Side-chain substitutions in a nanobody designed against a tRNA-uridine aminocarboxypropyltransferase

The starting design is a 125-residue nanobody (VHH) that sits against a tRNA-uridine aminocarboxypropyltransferase from the PVC group of bacteria, using all three of its CDR loops. All structures and outcomes described here are model predictions, untested by experiment. Numbering is sequential along each chain and follows no antibody scheme.

Target sequence: MSASHPPTIIVVHPKERKSKCTVQPLRQRDDFVFWKFPRKESEKLTSYVRLGMGGPEISRADAEQGLLVLDGTWRLAEKMEADYQELPVRSLPVWETAYPRVSKQFEDPTAGLATIEAIFIAYHLMGYETEGLLDGYYWADEFLKRNQERLALSE

Starting nanobody sequence: QVQLVESGGGSVQAGGSLRLSCAASGNLSDFYIMGWFRQGPGKEREGVASIYIRVGLTYYTDSVKGRFTISQDNAKNTIYLQMNSLKPEDTAMYFCAGRRKDDDDSSPYLGLNYWGRGTQVTVSS

The two are predicted to dock like this:
Amino acid sequence: MSASHPPTIIVVHPKERKSKCTVQPLRQRDDFVFWKFPRKESEKLTSYVRLGMGGPEISRADAEQGLLVLDGTWRLAEKMEADYQELPVRSLPVWETAYPRVSKQFEDPTAGLATIEAIFIAYHLMGYETEGLLDGYYWADEFLKRNQERLALSE
Amino acid sequence: QVQLVESGGGSVQAGGSLRLSCAASGNLSDFYIMGWFRQGPGKEREGVASIYIRVGLTYYTDSVKGRFTISQDNAKNTIYLQMNSLKPEDTAMYFCAGRRKDDDDSSPYLGLNYWGRGTQVTVSS
């Protein structure tokens, strides 16, 4: 457990392909805990917020809370959401992804974040240490470049 | 292409009520999440309330909890925002927005990809 916040919990659906999973490098870190979905215990998490859509934006007001993240596509995450519905939800502001998933048929400028990008933004806004977080992310430099104005304004 | 059209805005005195509607031109069940956002003069846009369409879970920003209620009517392909006990600080342009379900490559951290043009709410003291 880190000195400044509870460990980040990443819930992984068994059908999520490892080759698409941007958070695999985090398995080596002591401040991340990976849970397989589904969990059998009725464990109740306290002092955690869930990263998602539609809730209040995550901020430094959440700094004492742990972060729970659902790793998977919207379809897989939709199946997991019910198990964590008691957690407060926090959303992210609009940042630009560097993760390539654009079909040759169209480009979506509002394309969503990769899971590691979402975690980085959440950490940045919560005031968590982000050093080393993107080390295993192939698109890290492009992601940081595309969002450099946003990073500068969040000081 | 799906369109979101807000209605129900207007002027009201503090303490009053308004009900906003957001009609979708397609099936509401095609959305993963929908919600209401607002932008006051000189302010950034902020989330107000949201609803996960399939499971019915709702979320509210702290400043509106207990006063605002988001709901859905799938037969009419519409979501609502019931706004009670309105305050001057609720004055803003209110936008309906949503994220439609995509192929397996979509992630739950995608931005909202459908936005209405907004409806003005003005609360006078």

CDR1 and CDR2 lie along the target helix bearing Trp74, Arg75, Glu78 and Glu81, and beside the target loop at Met53. CDR3 also meets this helix, then reaches toward target Leu51, Val69 and Leu113. Each round modifies the running best, initially this design, and is compared with it.

Round 1 changes CDR3 Tyr109 to Ile, and computed binding goes down. The tyrosine rests against target Leu51, Val69 and Ala118 and hydrogen-bonds to the backbone of Leu70. The variant cannot be placed reliably, but a shorter side chain without a hydroxyl probably cannot both fill this hydrophobic site and reach its polar partner.

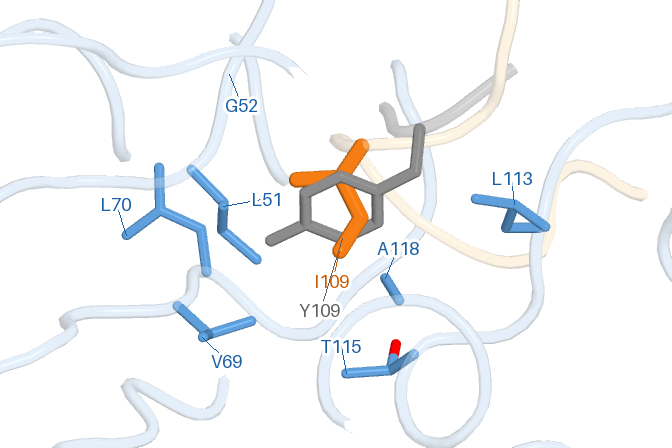
Tyr109 to Ile near target Leu51, Val69, Leu70 and Ala118, with the old side chain gray, the new one orange and target residues blue. The close-ups each come from a single predicted structure, whose polar contacts are dashed; only those that persist from model to model count as bonds in the text.

Round 2 pairs Arg99 to Tyr with Tyr109 to Arg, both in CDR3, and is computed to be strongly unfavorable. No dependable binding geometry emerges. Arg99 had only grazed target Thr110, whereas the other substitution puts a charge where an aromatic ring met hydrophobic residues. That is a plausible cost, though the two effects cannot be separated.

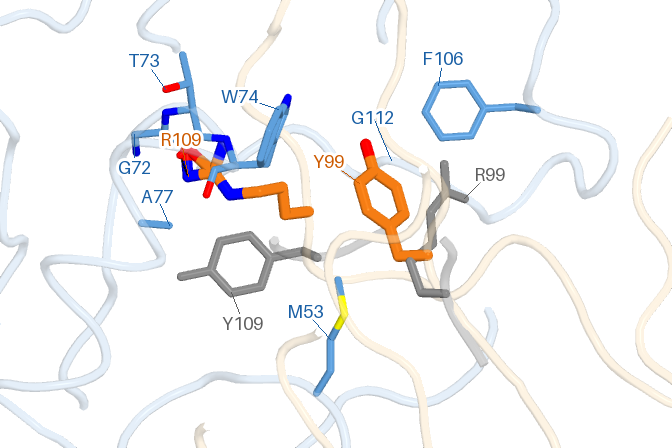
Tyr109 to Arg and Arg99 to Tyr, with target Met53, Trp74, Ala77 and Gly112.

In round 3, Tyr59 to Ser in CDR2, with Arg99 to Ile and Leu110 to Ile in CDR3, is expected to reduce affinity greatly. The original residues touch target Val89, Thr110 and Gly112, respectively. The variant's position on the target is uncertain, so contacts do not explain the loss. The starting design remains the running best.

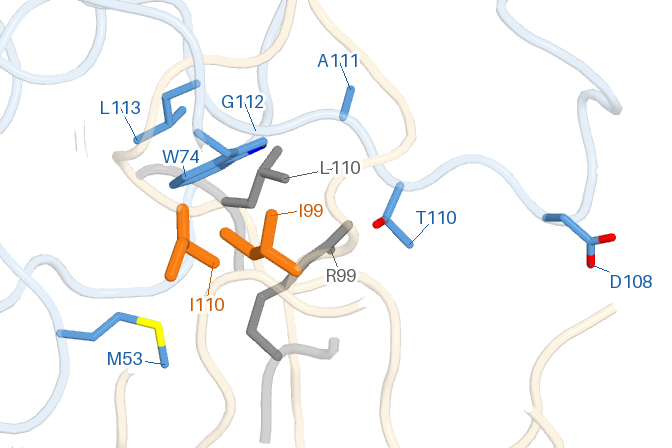
Leu110 to Ile and Arg99 to Ile beside target Met53, Thr110, Gly112 and Leu113.

Round 4 combines Tyr52 to Thr in CDR2 with Asp104 to Glu and Ser106 to Pro in CDR3, and computed binding goes up. Thr52 gives up the tyrosine's contacts with target Met53 and Glu81. Glu104 exchanges a salt bridge to target Arg75 for hydrogen bonds to the backbone of target Val102 and Ser103. Pro106 loses a backbone hydrogen bond to target Trp74 but nestles against target Tyr99, Gly112, Leu113 and Ala114. Elsewhere, binder Asp102 gains a salt bridge to target Arg101, and binder Arg99 a hydrogen bond to target Thr110. CDR3 appears to settle differently against the target's loops, and all three substitutions are carried forward.

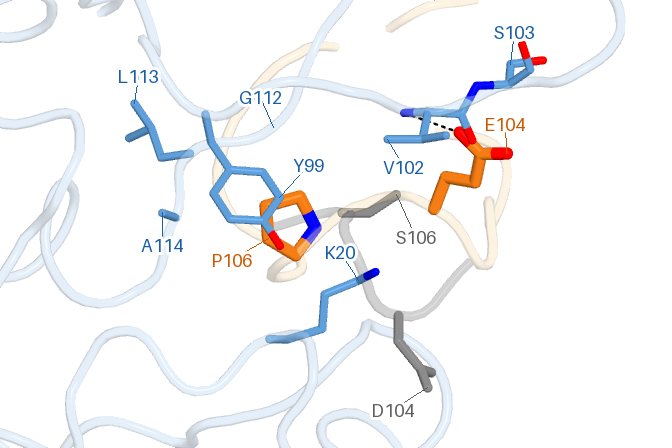
Ser106 to Pro and Asp104 to Glu near target Tyr99, Val102, Ser103 and Leu113, with the old binder laid onto the new pose.

Round 5, Tyr32 to Phe in CDR1, is computed to be unfavorable. Tyr32 hydrogen-bonds to target Glu81 and touches Met53 and Glu78. Phenylalanine keeps the Glu78 contact and meets Trp74, but loses Glu81 and Met53. Since only a hydroxyl is removed, its bond to the carboxylate probably helps hold the ring in place.

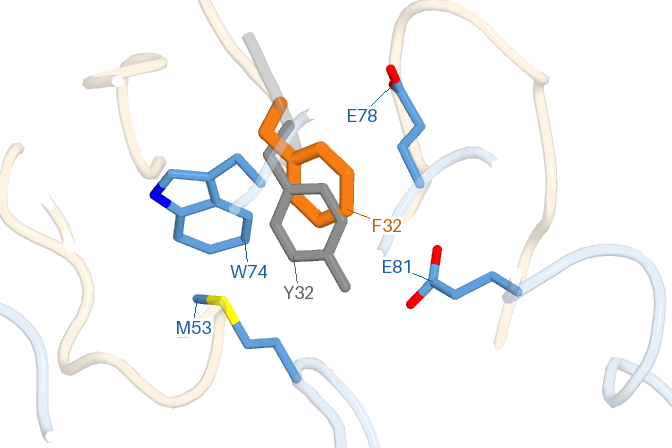
Tyr32 to Phe among target Met53, Trp74, Glu78 and Glu81.

With Arg99 to Lys in round 6, computed binding goes down. Lysine keeps the contact with target Met53 and no longer crowds the like charge of target Arg101, but the hydrogen bond to target Thr110 disappears, as does the contact between binder Pro106 and target Gly112. Positive charge alone seems insufficient, and arginine's longer reach and broad guanidinium group may suit this site better.

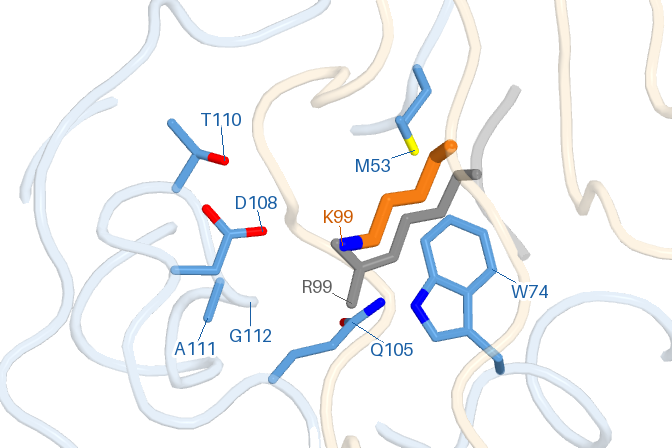
Arg99 to Lys near target Met53, Trp74, Asp108 and Thr110.

Round 7 introduces Val55 to Ser in CDR2 and Leu110 to Gly in CDR3, which together are expected to enhance affinity greatly. Valine had only brushed target Glu78, while serine hydrogen-bonds to target Glu81. Neither leucine nor glycine makes much contact at position 110, but removing the side chain may let the loop settle. Binder Arg99 now lies against target Trp74, though it loses its bond to Thr110, and binder Lys101 lies against target Glu78. Both substitutions enter the running best, their separate contributions unknown.

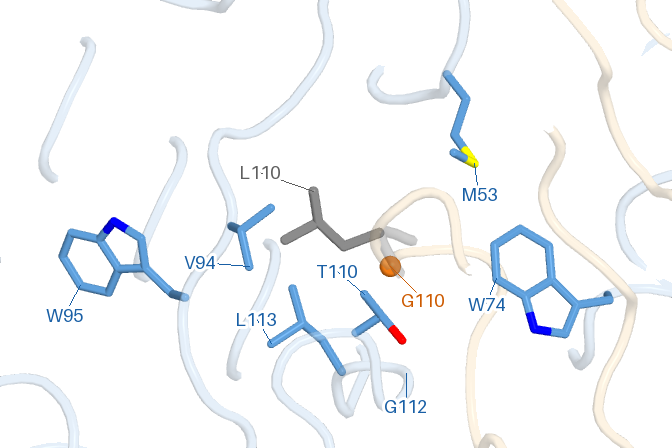
Leu110 to Gly, with target Met53, Trp74, Thr110 and Gly112.

Round 8 makes Ser55 to Pro and Leu57 to Asn in CDR2 and Ser107 to Pro in CDR3, and computed binding goes down sharply. Ser55 had bonded to target Glu81, Leu57 had leaned on target Gln85, and Ser107 had bonded to the backbone of target Leu113. The model finds no trustworthy placement for the variant. Proline cannot donate hydrogen bonds and restricts the backbone, so either proline could be disruptive.

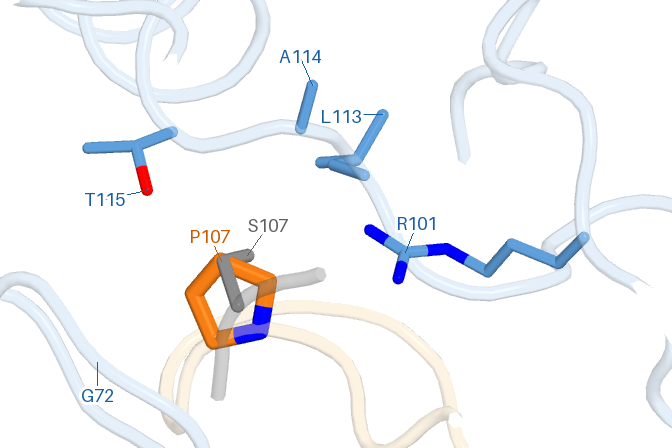
Ser107 to Pro beside target Leu113, Ala114 and Thr115.

In round 9, Ile33 to Pro in CDR1 is computed to be highly unfavorable. Both residues touch target Met53, so the direct contact does not explain the result. Elsewhere, binder Ser55 loses its bond to target Glu81, and binder Arg99 parts from target Trp74. Proline may distort the backbone enough to displace neighboring loops.

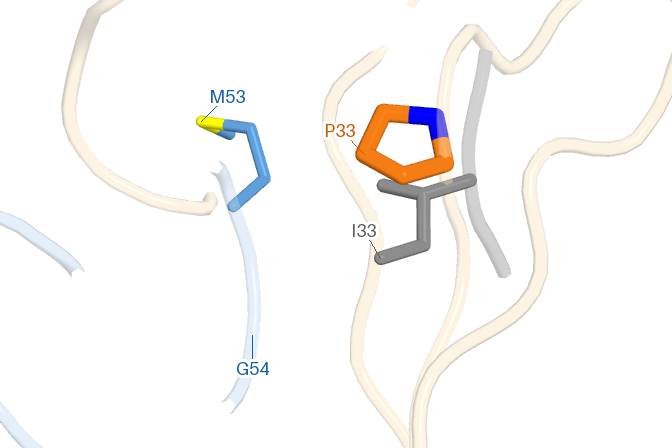
Ile33 to Pro next to target Met53 and Gly54.

Round 10 applies Thr52 to Tyr, Glu104 to Asp and Pro106 to Ser, and is expected to reduce affinity substantially. Tyr52 recovers its contacts with target Met53 and Glu81. However, Asp104 finds no stable partner, Ser106 leaves the surface at target Tyr99, Leu113 and Ala114, and binder Asp102 loses its salt bridge to target Arg101. This reversal of round 4 supports those substitutions as a group without singling one out.

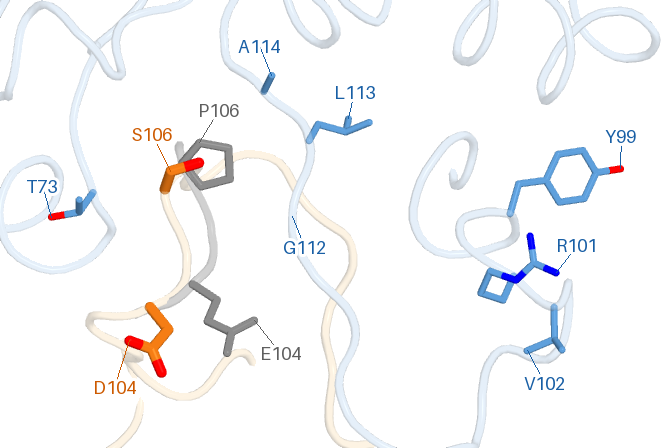
Pro106 to Ser and Glu104 to Asp near target Tyr99, Arg101, Val102 and Leu113.

Round 11 brings Leu57 to Lys in CDR2, with Lys101 to Tyr and Pro108 to Phe in CDR3, and computed binding is essentially unchanged. Lys57 bonds to the backbone of target Gln85 but approaches the like charge of Arg50. Tyr101 replaces a salt bridge to target Glu78 with a hydrogen bond and removes a positive charge near Arg75. Phe108 keeps target Trp74 and Ala77, adds Leu70, and forms a backbone hydrogen bond with Gly72. Binder Ser55 again loses its bond to target Glu81. Gains and losses may cancel, and the running best stays as it is.

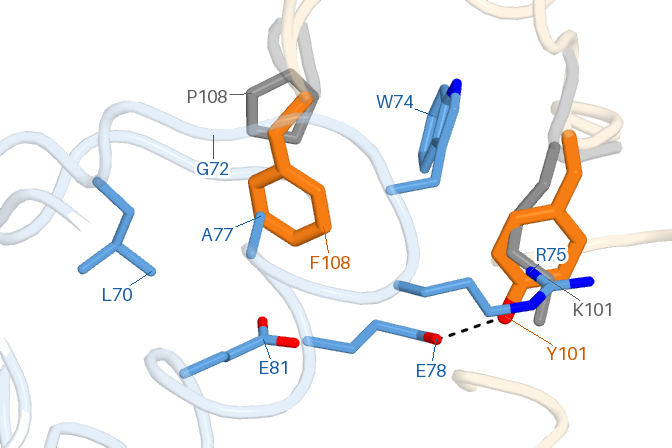
Pro108 to Phe and Lys101 to Tyr, with target Leu70, Trp74, Ala77 and Glu78.

Round 12, Tyr32 to Met with Leu57 to Asn, is computed to be very unfavorable. Methionine retains target Trp74 but loses Met53, Glu78 and the hydrogen bond to Glu81, while Asn57 falls away from target Gln85. The result fits the preference for tyrosine seen in round 5, although position 57 may share the cost.

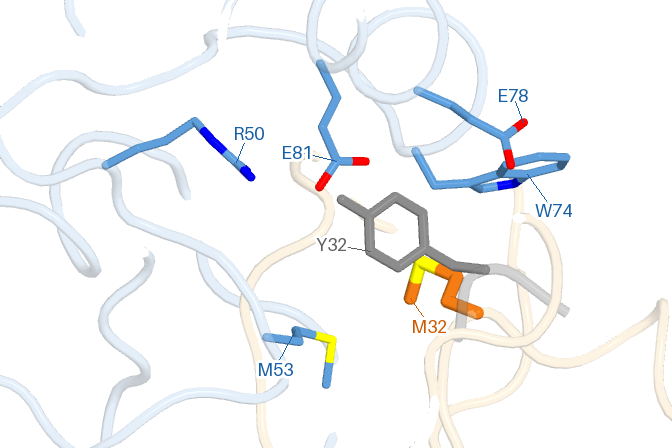
Tyr32 to Met among target Met53, Trp74, Glu78 and Glu81.

After Thr52 to Arg and Gly110 to Leu in round 13, computed binding goes down steeply. Arg52 forms a salt bridge to target Glu81 and bonds to the Met53 backbone, but sits near the positive Arg50. Leu110 touches target Ala111, Gly112 and Leu113. Meanwhile, binder Ser55 and Lys101 lose contacts with target Glu81 and Glu78, respectively. The added bulk may unseat the nanobody from the helix despite the new contacts.

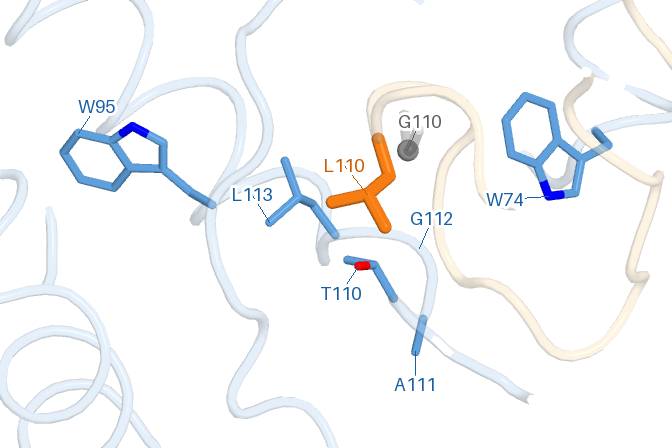
Gly110 to Leu beside target Ala111, Gly112 and Leu113.

In round 14, Glu104 to Ser and Ser107 to Leu are expected to reduce affinity by a large margin. Ser104 loses the hydrogen bonds to target Val102 and Ser103. Leu107 loses the bond to the target Leu113 backbone and the contacts with Ala114 and Thr115, only skimming its surroundings. Position 104 may need reach, and position 107 a small hydrogen-bond donor, though neither is tested alone.

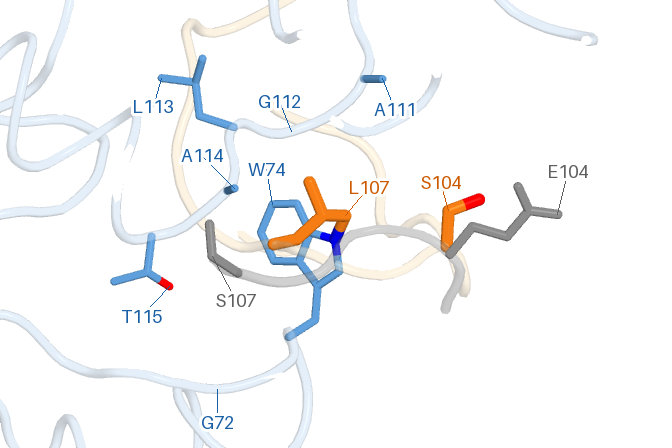
Ser107 to Leu and Glu104 to Ser, with target Trp74, Leu113, Ala114 and Thr115.

Round 15 changes CDR3 Gly111 to Pro and is computed to be favorable. Glycine makes only glancing contacts, whereas the proline ring rests on target Val94 and Thr110. Binder Tyr109 also gains a hydrogen bond to the target Leu51 backbone, and binder Tyr32 reaches target Ala77. Proline probably adds nonpolar surface while steadying the loop, and it is kept.

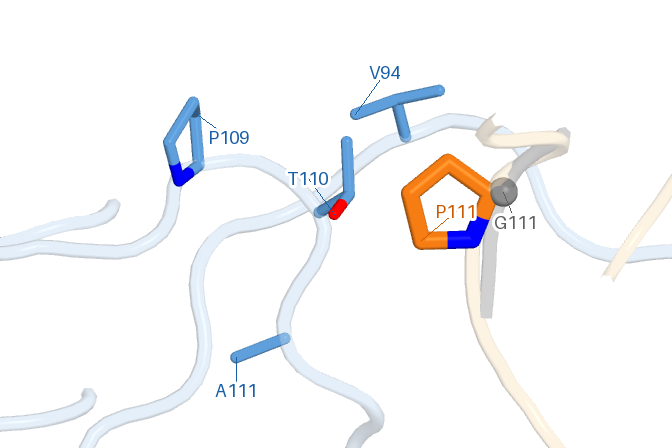
Gly111 to Pro next to target Val94 and Thr110.

The round 15 design is the best overall, carrying Thr52, Ser55, Glu104, Pro106, Gly110 and Pro111. Its interface is modelled with confidence, and its predicted binding is much stronger than that of the starting design.

Final nanobody sequence: QVQLVESGGGSVQAGGSLRLSCAASGNLSDFYIMGWFRQGPGKEREGVASITIRSGLTYYTDSVKGRFTISQDNAKNTIYLQMNSLKPEDTAMYFCAGRRKDDEDPSPYGPLNYWGRGTQVTVSS

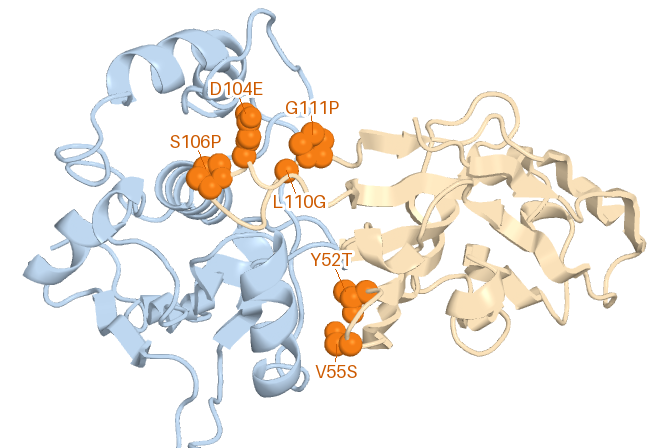
The final complex, with the target pale blue, the binder pale orange and side chains that differ from the start shown as orange spheres.

Single substitutions give the clearest guidance. The predictions favor binder Tyr109 in the hydrophobic site at target Leu51, Val69 and Ala118, Tyr32 with its hydroxyl on target Glu81, Ile33 beside target Met53, Arg99 between target Met53, Trp74 and Thr110, and Pro111 against target Val94. Combined substitutions further suggest small hydroxyl side chains at binder positions 52 and 55, facing target Glu81, and at 107, beside the target Leu113 backbone. They also favor binder Glu104, which ends up paired with target Arg101, along with Pro106 against target Tyr99 and Gly110. Binder positions 57, 101 and 108 tolerate at least one joint replacement.

The predictions argue against replacing either key tyrosine, and against bulk at binder positions 52, 107 and 110. Proline is favored where its ring gains a surface to rest on, and disfavored at position 33 and in the variant that replaces the hydrogen-bonding serines at 55 and 107. A new salt bridge or contact appears to be of little value if it displaces the interactions around it.